Nanobody substitutions against an SCP2 domain-containing protein

The target is an SCP2 domain-containing protein from Chloroflexota, and the sequence used here may be just one domain of it. Its site combines a helix, several strands and neighbouring loops.

Target sequence: MVTVTERAAQLLKEIQEGQEESAGKVVRLVSRGDRFEFAFDERREDDQVIQSGDTDVLLVGTDVSELLGDATIDSQDTPTGPRFTLSTQGESPA

Starting nanobody: QVQLVESGGGLVQAGGSLRLSCAASGRFILDHTLGWFRQAPGKEREFVAVVDAGGISTDYAHSVKGRFTISRDNAKNTVYLQMNSLKPEDTAVYYCAVILGSGNKRDIFYWGQGTQVTVSS

Modelled complex:
């Protein structure tokens, strides 16, 4: 199950705002094996839909949720700006 | 808002050159690694090139080394891809990309809308 912190949810909202080409779409977390992607997509029947308030902020398909297991998307302030973090159960120490 | 707007694509003959531009805006872009990916019809999106925030550290897919050059102009918040010696296999939609974060030893990417590059034989 993928969890999104309120900090990360706010950043996802900012990515979605003002995107006319993406109206009605939500950011999806996509796995490509060697990388993850945030991409706009329409809701699908089997998606895990994560909300913050009344706003959908992230879609996670069944394939990705099974791949990740328990996972958390958070954000951290860095000297170069805010950045998303993805943590999974069993993640190796950095 | 976060926006990546690609331009400069088009039709070119094999052996030719194109320069792609990506205008980046938003609070995440100025201090992040920027790059290019591409997607040919019926294939998955593949890595092409990245450049760090300082414009110093670059990396390229093996298939484009020596032919493509990535650069950025931070005063204009723009990343460029100079594509020389183009081949038909370079035909794809080219996406500007930003690394928004990481975890589990993998980066998290976000894409622009893409610009079509078509290389005729």

Numbering runs sequentially along each chain. The nanobody's CDR1 lies by the target helix carrying L11, E14, I15 and G18 and reaches target T80 to R83, while CDR3 runs along the target strands containing F36, F38, F84 and L86. All structures and effects described here are a model's predictions, plausible but unverified by experiment. Each round alters the nanobody and is compared with the baseline, the best design up to that point. Substitutions carry forward only where stated.

Round 1. In CDR3, D107 forms a backbone-to-backbone hydrogen bond with target F36. What does D107->P do? Result: Predicted binding is greatly reduced, and the model can no longer place the nanobody reliably. Proline has no amide hydrogen and restricts the backbone, so it probably disrupts the pairing of this stretch with the target strand.

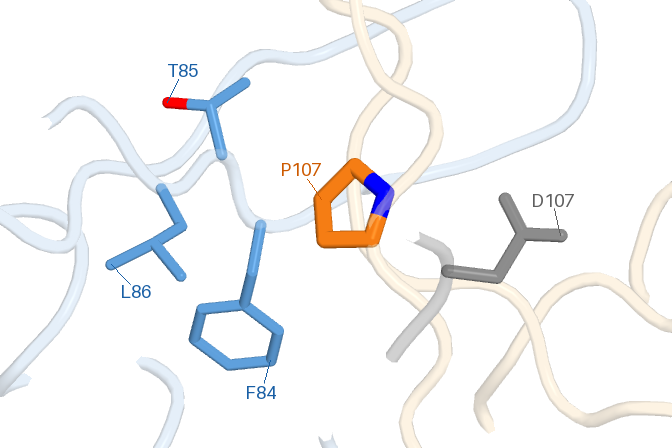
D107->P near target F84, T85 and L86, with the old side chain in gray, the new in orange and target residues in blue. Each close-up shows one of several predicted models, with close polar atoms joined by dashes; the text follows the consensus of the predictions, so the two can differ.

Round 2. In CDR1, F28 rests against target L11 and P82, while D31 touches target T80 and has a backbone hydrogen bond with R83. How does F28->W + D31->K fare? Result: Predicted binding is improved, and this becomes the baseline. The nanobody shifts, bringing W28 against target I15 and G18, while K31 forms a salt bridge with target E14 and touches P82. Nanobody R27 gives up its own bridge to E14, and Q1 and V2 lose some helix contacts. A broader ring and a well-placed positive charge may both help, but this round cannot divide the credit.

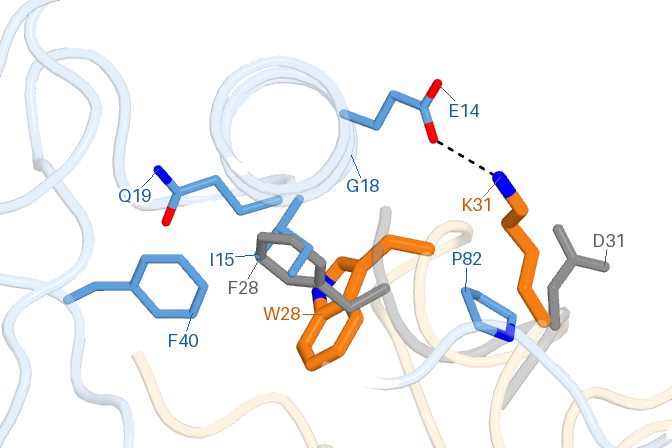
F28->W + D31->K near target E14, I15, G18 and P82, with the old binder laid onto the new pose.

Round 3. K31 pairs with target E14 and touches P82, while F109 in CDR3 leans on target R35 and shares backbone hydrogen bonds with F36 and F38. What follows from K31->T + F109->E? Result: The predicted loss is large, with no dependable binding arrangement. Threonine cannot form the salt bridge, and glutamate puts a negative charge near target E37. Either change, or both, could be responsible.

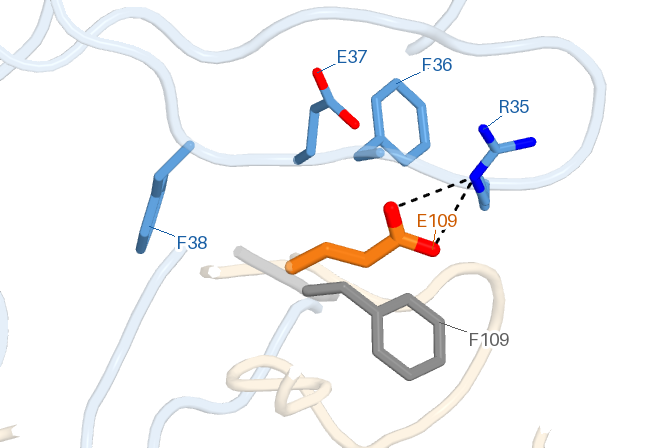
F109->E beside target R35, F36, E37 and F38.

Round 4. The backbone of S102 in CDR3 hydrogen-bonds to the backbones of target F84 and L86. What is the effect of S102->W? Result: Predicted binding falls sharply. Both backbone links survive, although framework W111 loses its contact with target R35. The contacts do not explain so large a drop, but a bulky ring may be hard to accommodate against this strand.

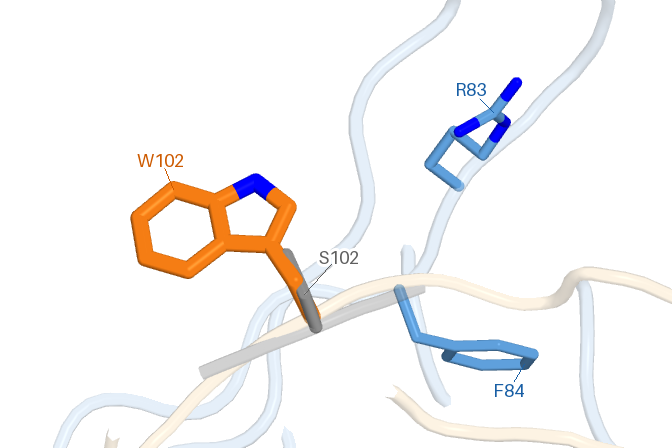
S102->W beside target R83 and F84.

Round 5. G26 in CDR1 only grazes target G18. How does G26->T compare with the baseline? Result: There is a predicted loss. Threonine makes fuller contact with target G18, so added contact alone is no guarantee of a gain. The loop may rely on a backbone shape that glycine adopts more easily.

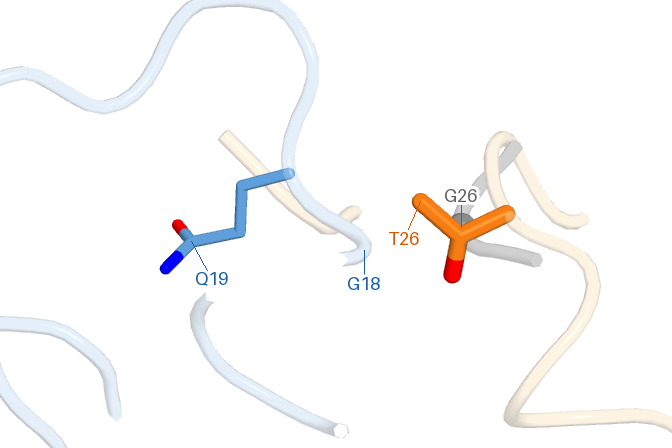
G26->T beside target G18 and Q19.

Round 6. L100 in CDR3 nestles against target F38 and F84 and forms a backbone hydrogen bond with F84. What happens with L100->F? Result: Predicted binding is much reduced. The ring keeps those contacts and also reaches target I15, but nanobody H32 loses its hydrogen bond to the backbone of target P82. Phenylalanine is probably too large or rigid for this hydrophobic space and may disturb neighbouring CDR1.

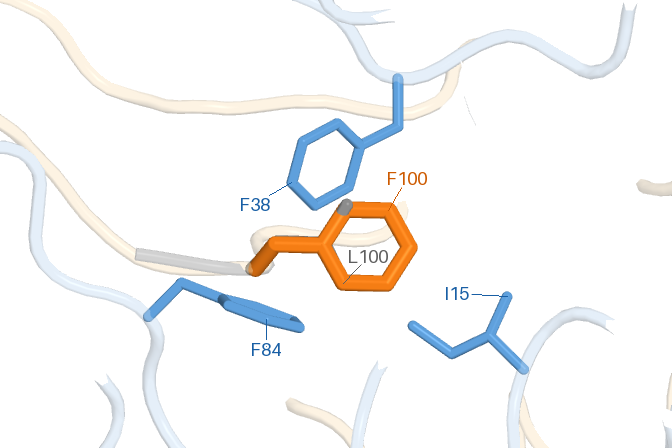
L100->F among target I15, F38 and F84.

Round 7. W28 lies against I15 and G18 on the target helix. What does W28->I change? Result: Predicted binding is reduced. Isoleucine touches target L11 and I15 but not G18. Nanobody K31 loses its salt bridge to target E14, and both K31 and H32 lose their packing against target P82. The smaller side chain seems to seat CDR1 differently, at its neighbours' expense.

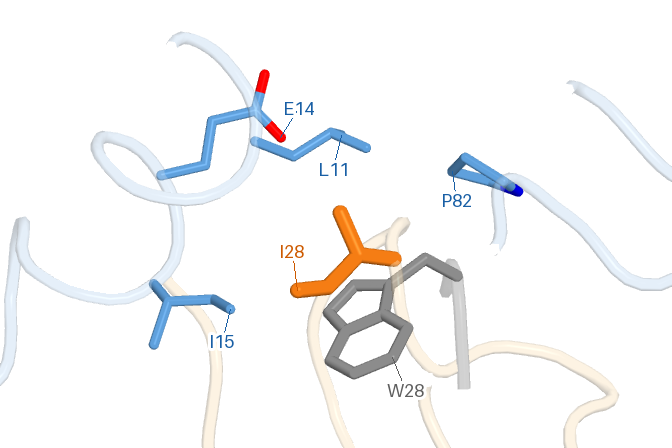
W28->I near target L11, E14, I15 and P82, with the old binder laid onto the new pose.

Round 8. G103 in CDR3 makes only slight contact with target F36 and L86. How does the design respond to G103->R? Result: A large predicted loss follows, and the nanobody's position becomes uncertain. A long, charged side chain may fit poorly beside these hydrophobic residues, or the loop may need glycine's flexibility.

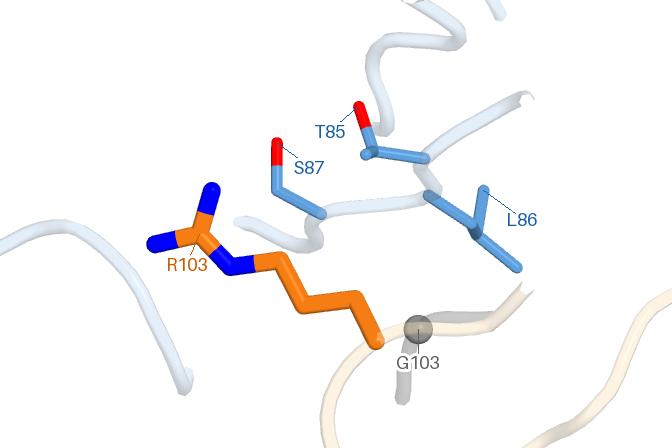
G103->R beside target T85, L86 and S87.

Round 9. H32 in CDR1 contacts target P82 and hydrogen-bonds to its backbone, while N104 in CDR3 touches target T88. What comes of H32->I + N104->S? Result: Predicted binding is greatly reduced, and no trustworthy complex emerges. Isoleucine's side chain cannot make histidine's hydrogen bond, and serine has less reach than asparagine, but neither substitution is tested alone to show which matters.

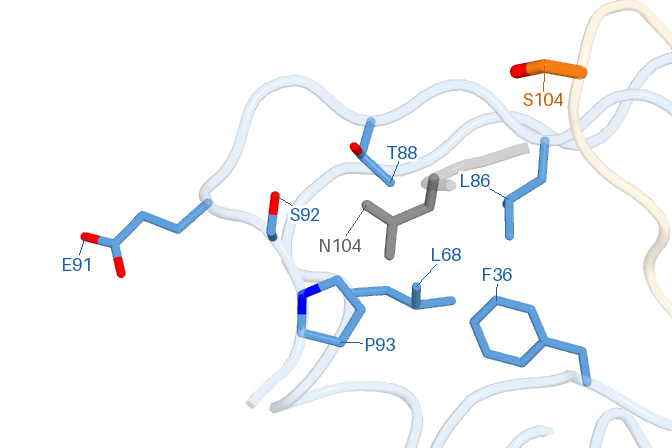
N104->S near target L86, T88 and E91, with the variant laid onto the earlier design's pose.

Round 10. D52 in CDR2 sits against target T80. What does D52->I bring? Result: Predicted binding is essentially unchanged, and the baseline keeps aspartate. Isoleucine touches target T80 too. Since an acidic and a hydrophobic side chain serve about equally, this contact probably depends little on charge.

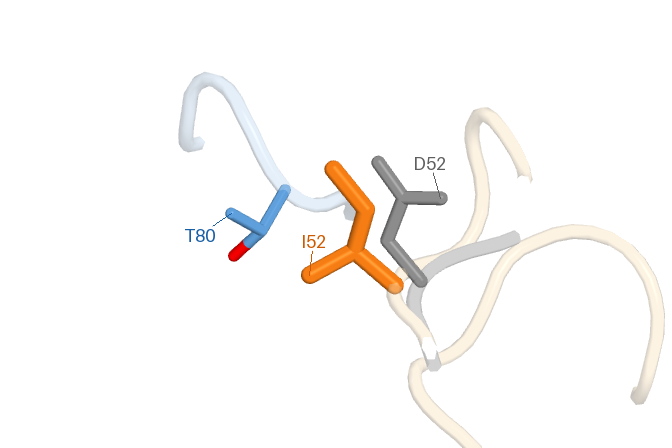
D52->I beside target T80.

Round 11. F109 contacts target R35 and pairs through its backbone with F36 and F38. How does F109->M perform? Result: Predicted binding stays about level, so phenylalanine remains. Methionine preserves all of these interactions. Elsewhere, framework R45 gains a backbone hydrogen bond with target R35, and nanobody N104 loses touch with target T88. An aromatic ring appears unnecessary here if another sizeable nonpolar side chain takes its place.

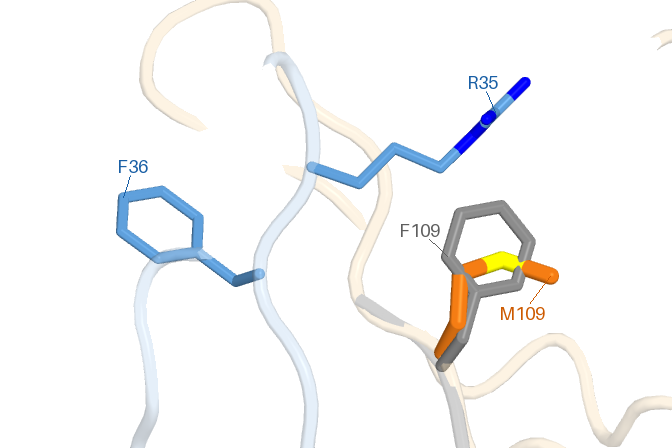
F109->M beside target R35 and F36.

Round 12. W28 covers target I15 and G18. What is the outcome of W28->F, which restores the starting residue while keeping K31? Result: The model predicts a loss. Phenylalanine contacts target I15 and P82, while the bridge from K31 to target E14 and the packing of H32 against target P82 disappear. This isolates a contribution from tryptophan, which appears to position CDR1 so that lysine can reach its partner.

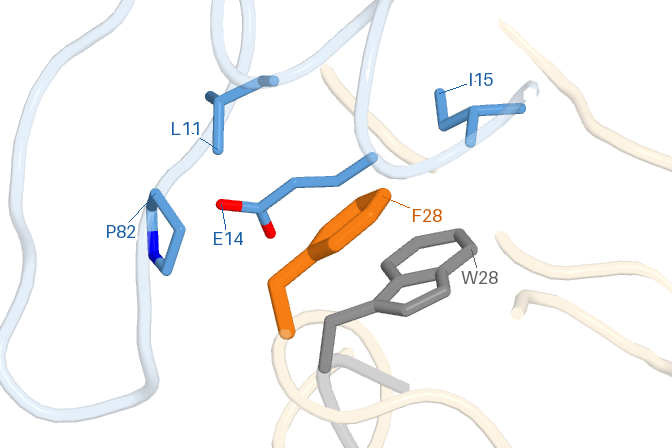
W28->F near target L11, E14, I15 and P82, with the old binder laid onto the new pose.

Round 13. A53 in CDR2 just brushes target T80, and L100 sits against target F38 and F84. What does A53->P + L100->F do? Result: Predicted binding drops steeply. P53 meets target T80 more fully and F100 again reaches target I15, but nanobody H32 loses both its hydrogen bond and its packing with target P82. L100->F alone gives a large loss in round 6 and could account for this one. Proline does not rescue it, and its own effect is unknown.

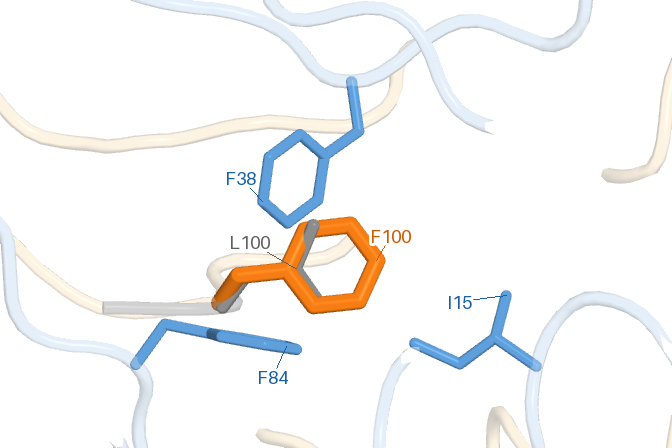
L100->F, as modelled in the double variant, among target I15, F38 and F84.

Round 14. G101 in CDR3 lightly touches target R83 and F84. What is the consequence of G101->W? Result: The predicted loss is severe, leaving no reliable placement. This glycine lies between L100 and S102, which both bond to the target backbone. A large ring there probably keeps the chains from approaching closely enough to pair.

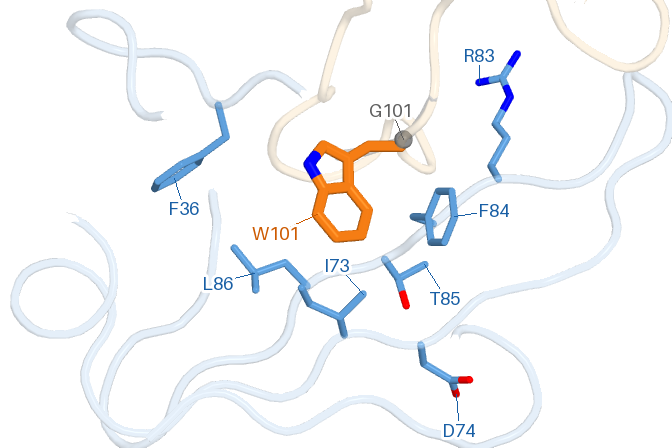
G101->W near target F36, R83, F84 and L86.

Round 15. W28 makes its helix contacts with target I15 and G18. Where does W28->V leave the design? Result: Predicted binding is greatly reduced. Valine touches target L11 and I15, but K31 loses its bridge to target E14, H32 its packing against target P82, and D52 its contact with target T80. The smallest residue tried here fares worst, which suggests that bulk helps hold CDR1 in place.

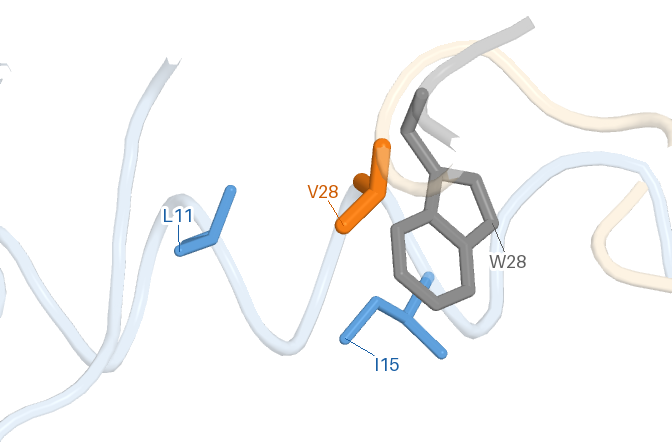
W28->V beside target L11 and I15.

Round 16. I108 in CDR3 fits against target F36 and F38. How does its isomer do in I108->L? Result: There is a large predicted loss, even though leucine keeps both contacts and adds target E37 and F84. The contacts leave this unexplained. Isoleucine branches closer to the backbone, which tends to favor a strand conformation and may suit the shape of this surface better.

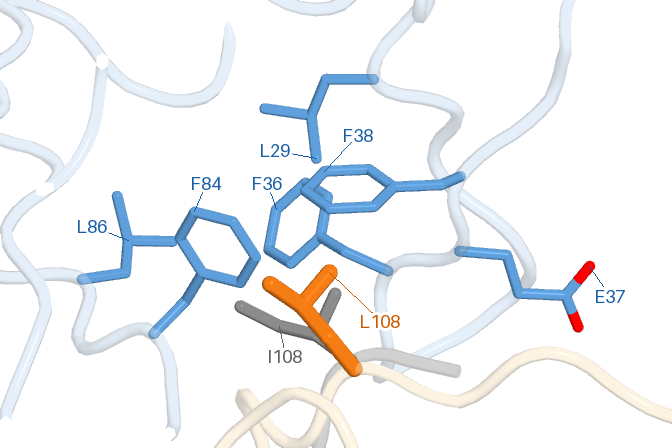
I108->L among target F36, E37, F38 and F84.

Round 17. D107 meets the target through its backbone hydrogen bond with F36. What happens with D107->G? Result: Predicted binding is improved, and this design becomes the baseline. Glycine keeps the backbone bond. In CDR1, W28 gains contact with target F40 and T33 gains a hydrogen bond to target R83, while H32 loses its hydrogen bond to target P82. The aspartate side chain seems dispensable, and a freer backbone may let the nanobody settle better, which would also fit the loss with rigid proline.

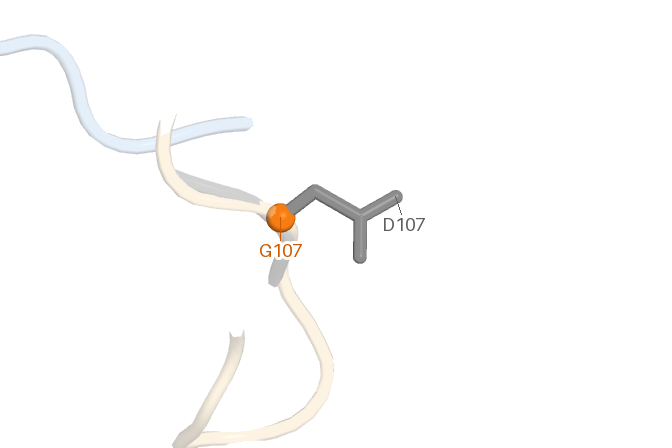
D107->G, with no target residue close enough to be drawn.

Round 18. G103 lies at the fringe of target F36 and L86. What does G103->K do to the new baseline? Result: Predicted binding is much reduced, and the model finds no convincing way to dock the nanobody. Lysine behaves like arginine in round 8. Both are long and positive, so size, charge and lost flexibility all remain possible causes.

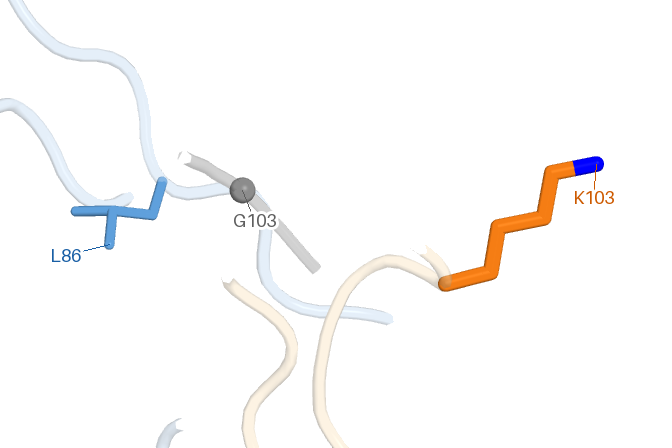
G103->K near target L86, with the variant laid onto the earlier design's pose.

Round 19. K31 forms the salt bridge to target E14, and L100 contacts target F38 and F84. How does K31->H + L100->A turn out? Result: A large loss is predicted. H31 lacks the bridge and only skims target P82. A100 retains its contact and backbone bond with target F84 but no longer reaches F38, and nanobody R27 loses a backbone bond to target G18. The missing charge pair and the reduced hydrophobic contact may both contribute, but their effects cannot be separated.

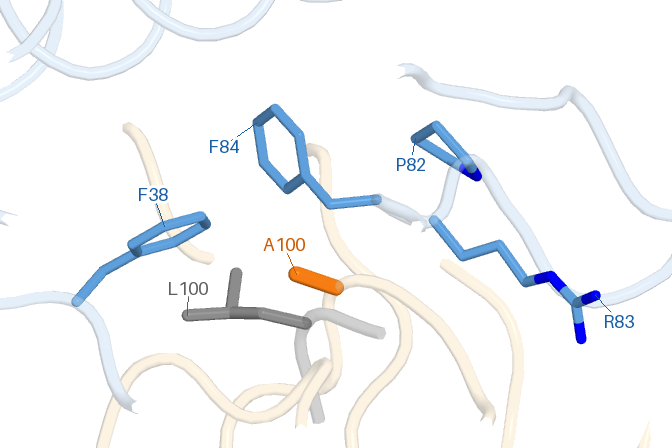
L100->A near target F38, P82, R83 and F84.

The best design overall is the one from round 17, carrying F28->W + D31->K + D107->G. It shows a large predicted gain over the starting nanobody, and its interface is modelled with confidence.

Final nanobody: QVQLVESGGGLVQAGGSLRLSCAASGRWILKHTLGWFRQAPGKEREFVAVVDAGGISTDYAHSVKGRFTISRDNAKNTVYLQMNSLKPEDTAVYYCAVILGSGNKRGIFYWGQGTQVTVSS

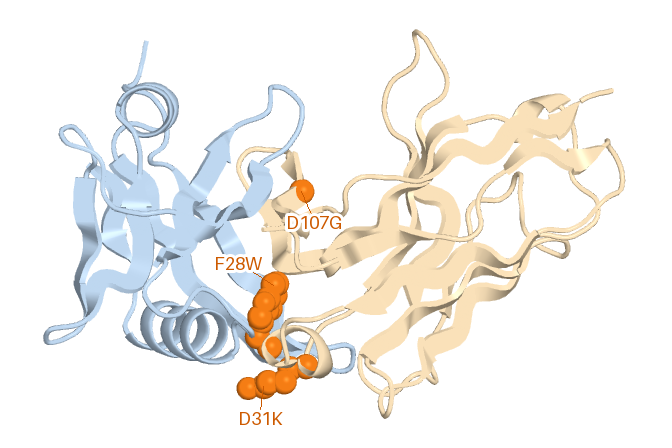
The whole final complex, with the target in pale blue, the binder in pale orange and the side chains that differ from the start as orange spheres.

For this target, the predictions favor a CDR3 that pairs backbone to backbone with two strands: nanobody positions 100 and 102 with target F84 and L86, and positions 107 and 109 with target F36 and F38. They favor leucine at 100 and isoleucine at 108 against the target's phenylalanines, small residues from 101 to 103, and glycine at 107. Position 109 accepts phenylalanine or methionine against target R35, and position 52 accepts aspartate or isoleucine by target T80.

In CDR1, the predictions favor tryptophan at 28 against target I15, G18 and F40, together with a lysine at 31 that can reach target E14. The evidence for lysine is less direct, since it is never changed alone.

The substitutions to avoid, on these predictions, are proline at 107, large side chains at 101 to 103, phenylalanine at 100, leucine at 108, threonine at 26 and the smaller hydrophobic residues at 28. Side chains that fit while preserving the strand pairing and the seating of CDR1 are favored over those that simply touch more of the target.